# Mutations at the interface between a nanobody and a Pseudomonas DH domain-containing protein

The target was a dehydrogenase (DH) domain-containing protein from Pseudomonas, possibly a single domain of it. Its binding site consisted of loops and strands in which hydrophobic side chains lay among polar and charged ones.

Target sequence: MTIESKDWYAQNNTMPGDQFFRVYGKVTVNHPGIEPVLVPYEGPQFLDLAMRLTLKLVEHEGIFPAVVCEKNVSFSAEALTQNVPFVEIRHEGKRLISMQVQQTC

Starting nanobody: QVQLQESGGGLVQPGGSLRLSCAASGLISGTAVMSWYRQAPGKERELVATTALDTDLTQYADSVKGRFTISRDNAKNTVSLQMNSLKPEDTAVYYCNLREFSRTTEEEYWGQGTQVTVSS

A model of the two together, with the target as the first chain:
Amino acid sequence: MTIESKDWYAQNNTMPGDQFFRVYGKVTVNHPGIEPVLVPYEGPQFLDLAMRLTLKLVEHEGIFPAVVCEKNVSFSAEALTQNVPFVEIRHEGKRLISMQVQQTC
Amino acid sequence: QVQLQESGGGLVQPGGSLRLSCAASGLISGTAVMSWYRQAPGKERELVATTALDTDLTQYADSVKGRFTISRDNAKNTVSLQMNSLKPEDTAVYYCNLREFSRTTEEEYWGQGTQVTVSS
């Protein structure tokens, strides 16, 4: 399954008193009952210096119209202690997108 | 637009050393990661070592830790791989790789490879 996504943004803010790591994006889903969720990657380790997340599609029970829609997805955590160069989003065992981490302070 | 040129491969006896170099030419904008991969006959290409070009982050495959060292020179667009205590199982074609990240895009570039042979 090929998933459409756009408007991805990753930021690691290390300003004292305002520290966070965040990723945002928009994901196109086949009907409104599908909720995209970003979680930390828990598979085999890679050696490529990525901050890695998994995109899951959670399907809610019920009857939904067959209407393609676009949903926001986000991930928030404490600021990363190392200046990792990029985020990789994986979906169903495959790379979806890689993006630069904006390092701010 | 980035071109990669490897050098430094050759034939060496077990226990010996080699130093590989990879020079990147062209414009690199944004964040980049440079890596060494290797591929032995009949095996899949594997990542050996990687470094970010604008930070001190490095990573090594377990099979080479303590023997290989990746480093950047003063130009930041050249990386080297110092390979010490070489073993026959290190025999492979070694490839330089560069991944350049903009906000939401990635470009990947490969060198042509350089042969390293560890044999008596």

All structures and outcomes described here were computed, and none was checked by experiment. Residues are numbered sequentially along each chain, not by an antibody scheme.

In the starting model, the binder's CDR1 met target Pro85, Phe86 and Gln100, while CDR2 lay against target Leu47, Asp48, Leu49 and Gln82. CDR3 contacted the target strand around Ser98 and Gln100 and formed salt bridges with target Asp48 and Arg95. Each design was made from the best sequence so far, called the parent, and compared with it. All mutations were in the binder.

## T31V + L57V + E106H

T31V + L57V + E106H ranked far worse than the starting parent and gave no reliable pose. Valine could not reproduce the hydrogen bond from binder Thr31 to target Gln100, and at position 57 it shortened a side chain that had reached target Leu49 and Gln82. Histidine removed the charge that paired with target Arg95. Any of these changes may have contributed.

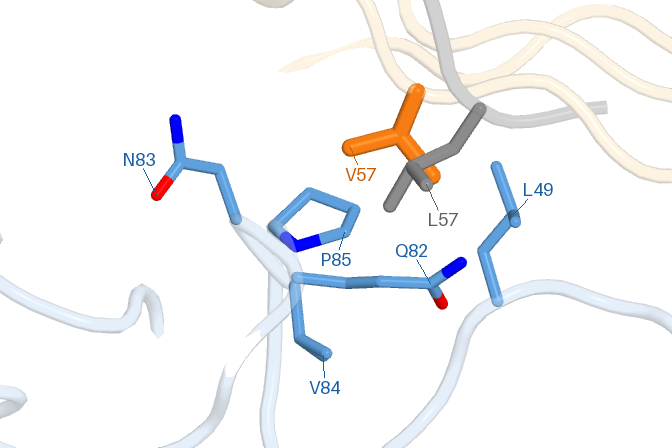
L57V beside target Leu49, Gln82 and Val84, with the old side chain gray, the new one orange and target residues blue. Dashes in these pictures mark polar contacts in a single prediction; the text counts only contacts that most of the models share.

## T50Y + T51R + T55K

The predicted effect of T50Y + T51R + T55K, all in CDR2, was strongly negative, and the binding mode was uncertain. Binder Thr50 had rested against target Asp48 and Leu49, where a tyrosine ring may not have fitted. The other two threonines had only grazed target Leu49 and Asn83, and both became long, positively charged residues.

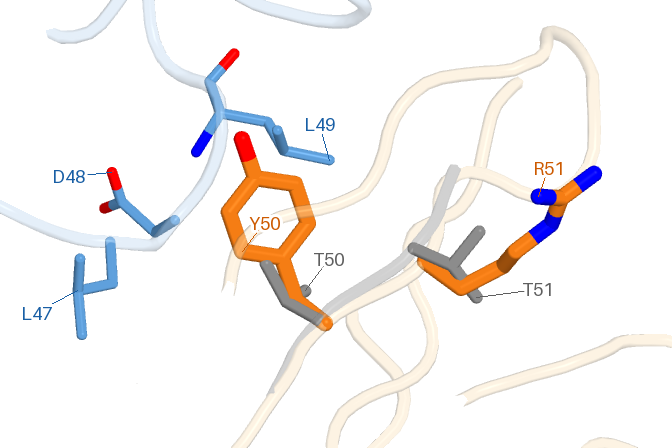
T50Y + T51R laid onto the parent's pose, with target Leu47, Asp48 and Leu49.

## T50S + T55E + S102A

T50S + T55E + S102A was strongly disfavored by the calculation, which could not place the binder reliably. Serine removed a methyl group beside target Asp48 and Leu49, and glutamate added charge near target Asn83. Binder Ser102 had bonded to target Gln100 through its backbone, which alanine could in principle also do.

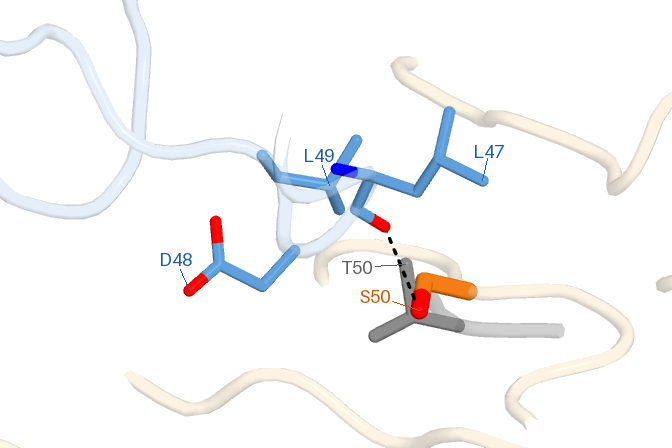
T50S beside target Leu47, Asp48 and Leu49.

## L57P + S102T + E106S

With L57P + S102T + E106S, the design ranked much lower and had no dependable pose. Proline replaced the leucine lying against target Leu49 and Gln82 and may have distorted the CDR2 backbone. In CDR3, threonine added branching near target Gln100, while serine could not maintain the salt bridge to target Arg95.

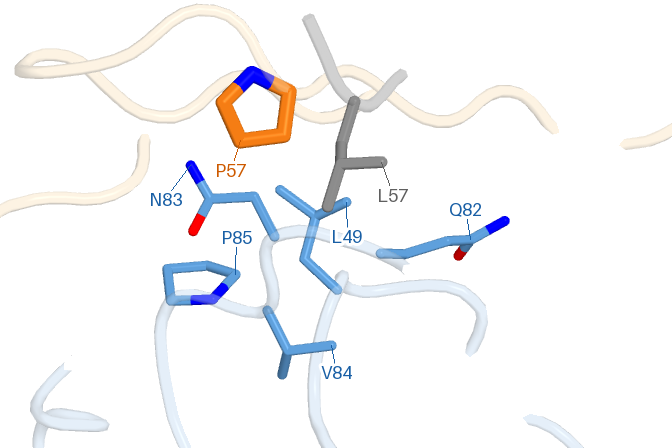
L57P with target Leu49, Gln82 and Val84.

## T31V + R99K + F101H

T31V + R99K + F101H was predicted to bind much more weakly, with its placement unresolved. Valine lacked the hydroxyl for bonding to target Gln100. Lysine kept the charge that had paired with target Asp48, but not arginine's geometry. Histidine put a smaller, more polar ring where binder Phe101 had met target Phe86, Ser98 and Gln100.

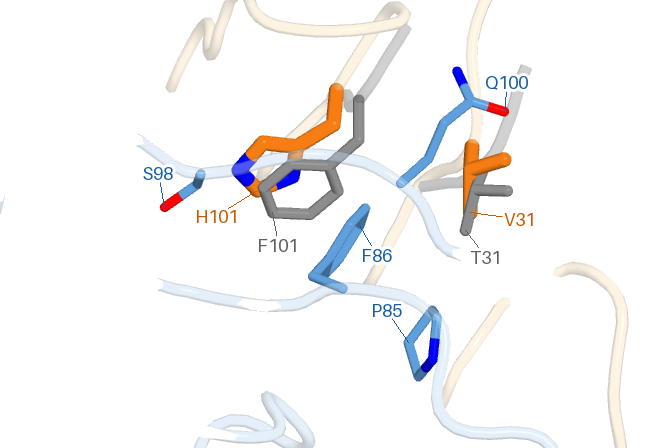
F101H + T31V with target Pro85, Phe86, Ser98 and Gln100.

## T31Y + A52F + T105N

T31Y + A52F + T105N ranked far below the parent, and no trustworthy complex emerged. Two small binder residues near target Pro85 became aromatic, so crowding was a plausible cause. Binder Thr105 had made only slight contact with target Ser98 and had little direct interaction to lose.

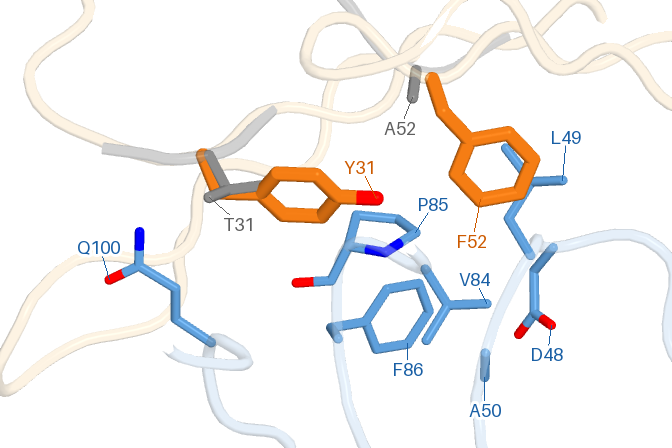
T31Y + A52F laid onto the parent's pose, with target Leu49, Pro85, Phe86 and Gln100.

## R99N + R103Q + E106N

The calculation heavily disfavored R99N + R103Q + E106N and left the pose uncertain. Three charged CDR3 residues became neutral amides, removing the salt-bridge partners of target Asp48 and Arg95. Binder Arg103 had bonded to target Gln100 through its backbone, so the role of its side chain was less clear.

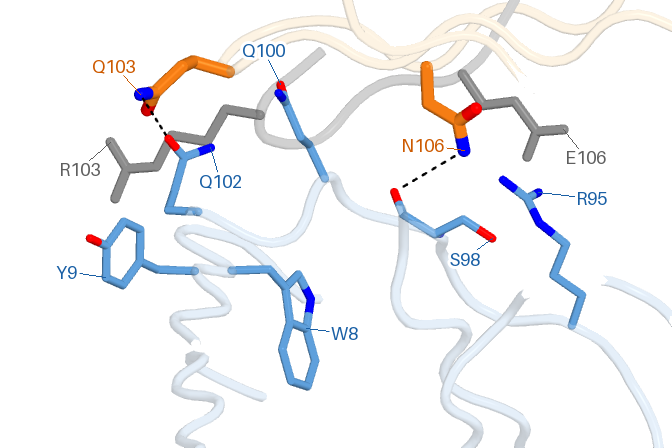
R103Q + E106N with target Trp8, Arg95, Ser98 and Gln100.

## F101D + S102L + R103Y

F101D + S102L + R103Y had a large negative predicted effect and yielded no reliable complex. Aspartate replaced the ring lying against target Phe86 with a small charged group that would be costly to bury. The other mutations may have disturbed the CDR3 backbone where it had bonded to target Gln100.

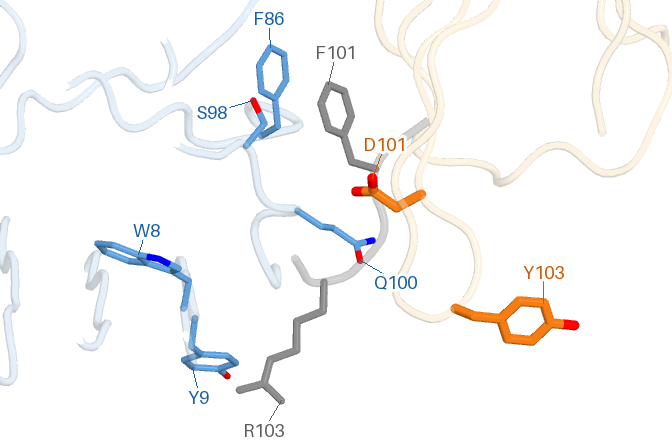
F101D + R103Y laid onto the parent's pose, with target Trp8, Phe86, Ser98 and Gln100.

## T31K + T58E + F101R

T31K + T58E + F101R ranked far worse, and the binder's position could not be established. Long, positive side chains replaced residues contacting target Pro85 and Phe86, probably a poor match for those nonpolar rings. Glutamate added a charge in CDR2, where binder Thr58 had only brushed target Leu49.

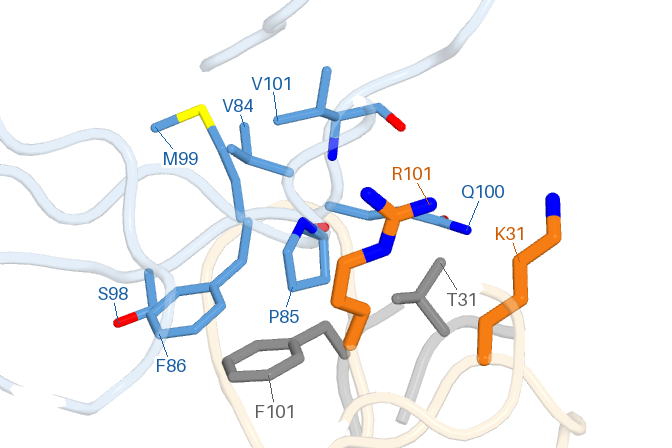
F101R + T31K laid onto the parent's pose, with target Pro85, Phe86 and Gln100.

## T31N + T58A + E100L

T31N + T58A + E100L ranked better and became the parent. Binder Asn31 kept threonine's contacts with target Pro85 and Gln100 and added hydrogen bonds to the backbone of target Pro85 and Val101. Its amide, which reaches farther than a hydroxyl and both donates and accepts bonds, plausibly suited this spot, although no mutation was tested alone. Binder Ala58 still only grazed target Leu49, and binder position 100 had no persistent contact before or after.

Elsewhere, binder Gln59 gained a hydrogen bond to the backbone of target Asp48, binder Arg103 gained another backbone bond to target Gln100, and binder Thr104 met target Ile97. Binder Arg99 lost its contact with target Phe86, while binder Ser102 and Glu106 lost their bonds to target Gln100 and Ser98, respectively.

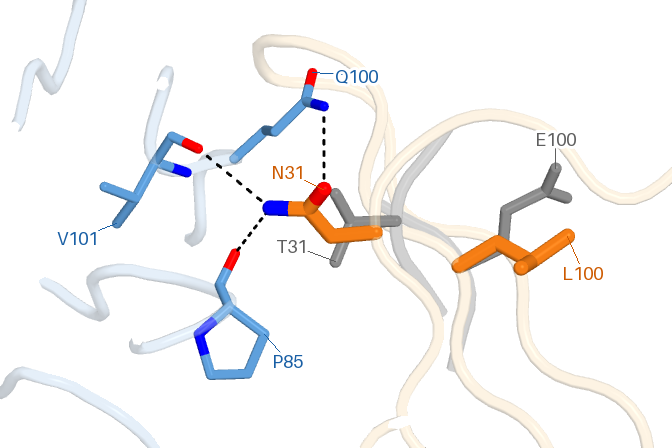
T31N + E100L with target Pro85, Gln100 and Val101.

## N31V + L57I + F101P

N31V + L57I + F101P ranked much lower than the new parent and lacked a credible pose. Valine removed the amide that had bonded to target Pro85, Gln100 and Val101. Isoleucine changed the shape presented to target Leu49, Gln82 and Val84. Proline removed the aromatic partner of target Phe86 and may have bent CDR3.

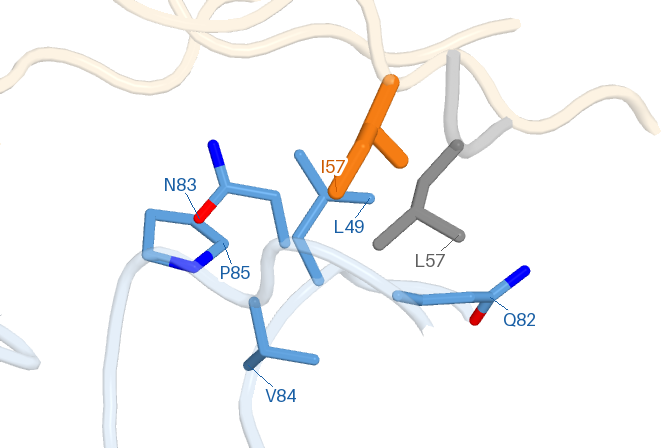
L57I beside target Leu49, Gln82 and Val84.

## N31V + A52S + A58T

The predicted effect of N31V + A52S + A58T was strongly negative. Binder Val31 still lay against target Pro85 and Gln100 but made none of asparagine's hydrogen bonds, suggesting that packing alone was insufficient. Binder Ser52 made closer contact with target Pro85, and the restored Thr58 remained marginal. Binder Thr50, Gln59 and Arg103 also lost bonds to the target backbone, and new contacts from binder Arg99, Phe101 and Glu106 apparently did not compensate.

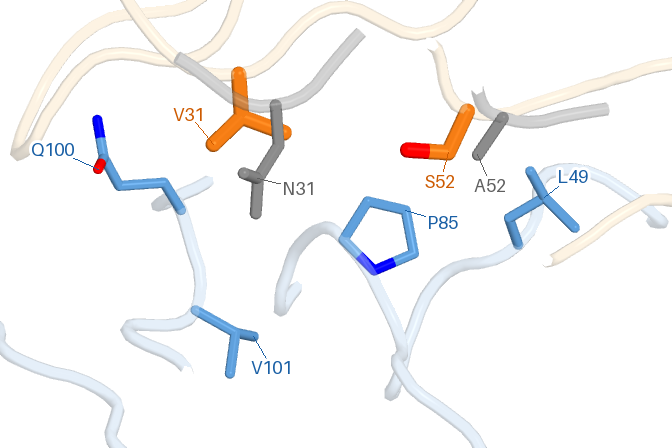
N31V + A52S with target Leu49, Pro85, Gln100 and Val101.

## N31D + T50I + S102W

N31D + T50I + S102W was predicted to bind far more weakly, with no settled pose. Aspartate resembles asparagine in shape but cannot donate hydrogen bonds to a carbonyl such as that of target Pro85. Isoleucine removed the hydroxyl of binder Thr50, which had bonded to the backbone of target Leu47. Tryptophan added bulk near target Gln100.

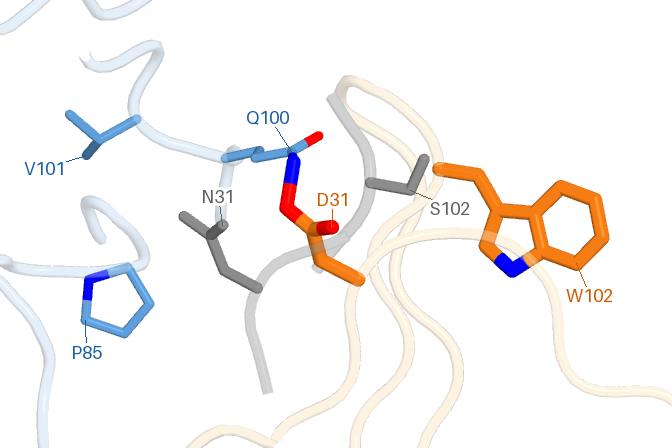
N31D + S102W with target Pro85, Gln100 and Val101.

## S29F + D54G + S102Y

S29F + D54G + S102Y was favored by the calculation, and all three mutations were carried forward. Binder Asp54 had only brushed target Asn83, whereas Gly54 hydrogen-bonded to it through the backbone. Glycine's flexibility may have let CDR2 settle against this loop. Binder position 29 remained without lasting contact, and Tyr102, like serine, only skimmed target Gln100. The contacts did not reveal whether either aromatic residue contributed.

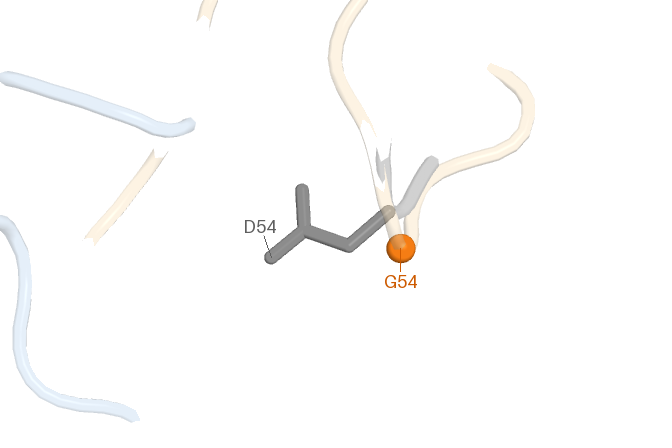
D54G, with no target residue near enough to be drawn.

## V33I + Y102F + E106R

V33I + Y102F + E106R ranked far worse than the updated parent and could not be placed reliably. Arginine reversed the charge facing target Arg95, probably turning attraction into repulsion. Isoleucine enlarged a CDR1 residue already in contact with target Pro85 and Phe86, while phenylalanine removed a hydroxyl at the edge of the interface.

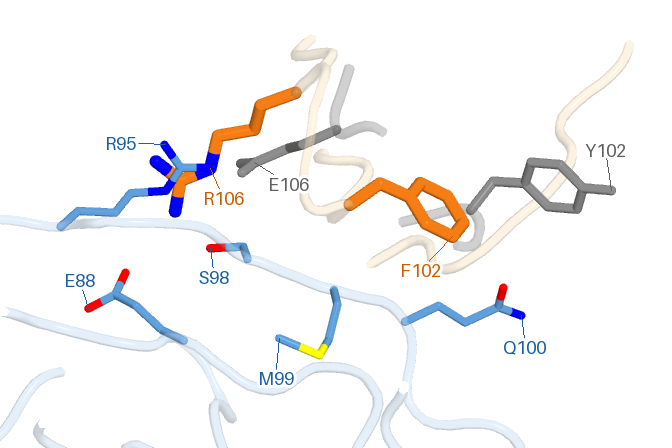
Y102F + E106R laid onto the parent's pose, with target Glu88, Arg95, Ser98 and Gln100.

## G30S + N31K + T55S

The calculation strongly disfavored G30S + N31K + T55S. Binder Lys31 still touched target Gln100 but lost asparagine's hydrogen bonds and its contact with target Pro85, a likely part of the cost. Binder Ser55 retained threonine's bond to the backbone of target Asn83 without its packing, and binder Ser30 made no stable contact. The bonds from binder Gly54 and Gln59 to target Asn83 and Asp48 also disappeared.

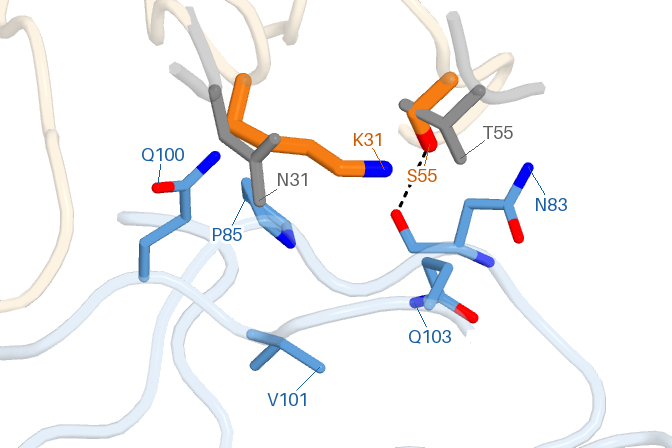
N31K + T55S with target Asn83, Pro85, Gln100 and Val101.

## A52L + L57T + F101Q

A52L + L57T + F101Q ranked much lower, and its binding mode was unresolved. Leucine may have been too large where binder Ala52 had sat against target Pro85. Threonine and glutamine offered less hydrophobic surface to target Leu49 and Val84 at one patch, and to target Phe86 at another.

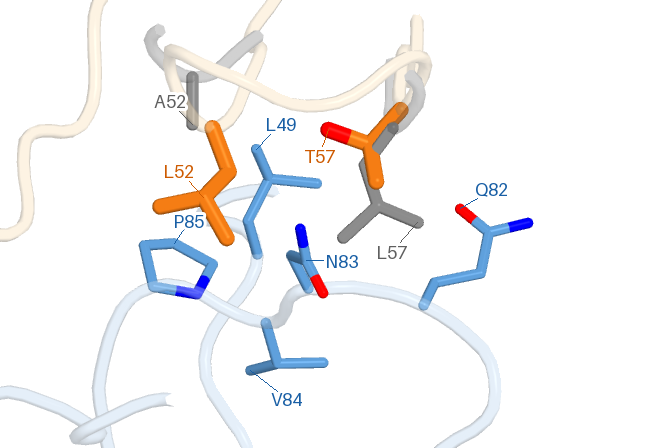
L57T + A52L laid onto the parent's pose, with target Leu49, Gln82, Val84 and Pro85.

## T50M + L57Y + F101W

For T50M + L57Y + F101W, the predicted effect was large and negative. The binder shifted to a different pose in which none of the three enlarged side chains held a contact. Binder Val33 left target Phe86, binder Gly54 lost its bond to target Asn83, and the salt bridge to target Asp48 broke. The original interface probably could not accommodate the combined bulk.

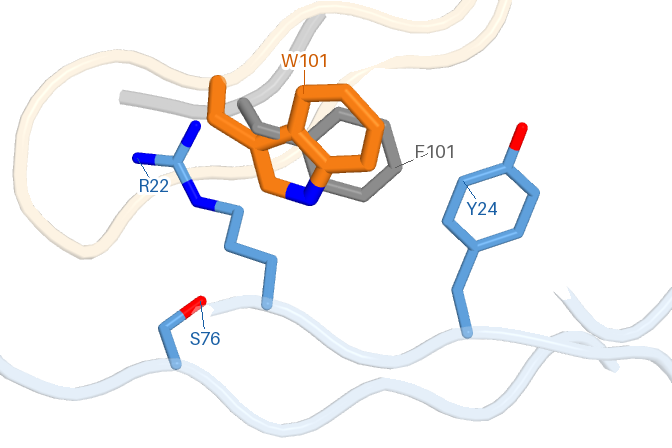
F101W with the parent laid onto the new pose, beside target Arg22, Tyr24 and Ser76.

## G30R + N31S + Y102F

G30R + N31S + Y102F ranked worse than the parent. Binder Ser31 preserved the hydrogen bond and packing with target Gln100 but no longer reached target Pro85 or Val101. Keeping part of this network may explain why the decline was milder than in the lysine design. Binder Arg30 and Phe102, like their predecessors, only grazed target Gln100.

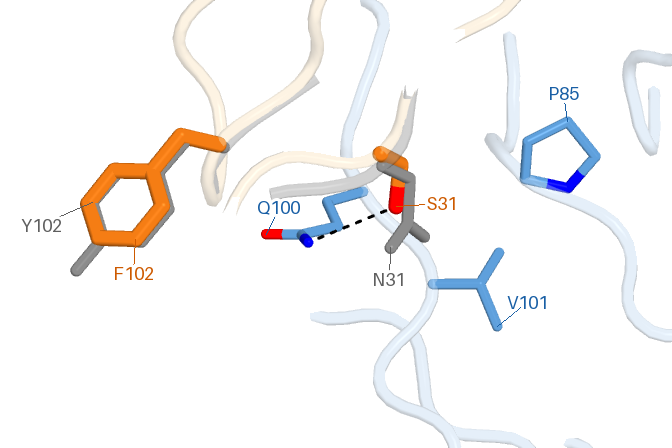
N31S + Y102F with target Pro85, Gln100 and Val101.

## S29F + T31N + D54G + T58A + E100L + S102Y

The best design overall carried these six mutations. It ranked far better than the starting nanobody, and its interface was predicted with confidence.

Final sequence: QVQLQESGGGLVQPGGSLRLSCAASGLIFGNAVMSWYRQAPGKERELVATTALGTDLAQYADSVKGRFTISRDNAKNTVSLQMNSLKPEDTAVYYCNLRLFYRTTEEEYWGQGTQVTVSS

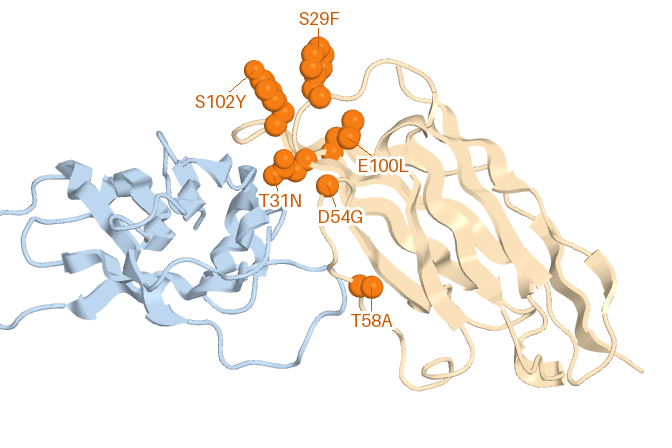
The whole final complex, with the target pale blue, the binder pale orange and side chains that differ from the start as orange spheres.

## What the predictions favored

The predictions favored close-fitting hydrophobic contacts surrounded by hydrogen bonds, many to the target backbone. In CDR1, this meant Asn31 bonding to target Pro85, Gln100 and Val101, and a compact Val33 against target Pro85 and Phe86.

In CDR2, the favored binder used Thr50, Thr55 and Gln59 to bond to the backbone of target Leu47, Asn83 and Asp48, respectively. It had small residues at Ala52 and Gly54, with Leu57 covering target Leu49, Gln82 and Val84. Framework Leu47 met the target's own Leu47.

In CDR3, the predictions favored an aromatic Phe101 against target Phe86, a positive Arg99 opposite target Asp48 and a negative Glu106 opposite target Arg95. The backbone of binder Arg103 bonded to target Gln100, and binder Thr104 lay against target Trp8 and Ile97.

Apart from T31N, the retained mutations fell at positions with little or no prior contact. Because mutations always came in threes, preferences at single positions remained inferences. Within that limit, the calculations argued against replacing binder Asn31, adding bulk at binder positions 50 and 52, exchanging binder Leu57 or Phe101 for polar, larger or proline residues, and neutralizing or reversing the salt-bridge charges.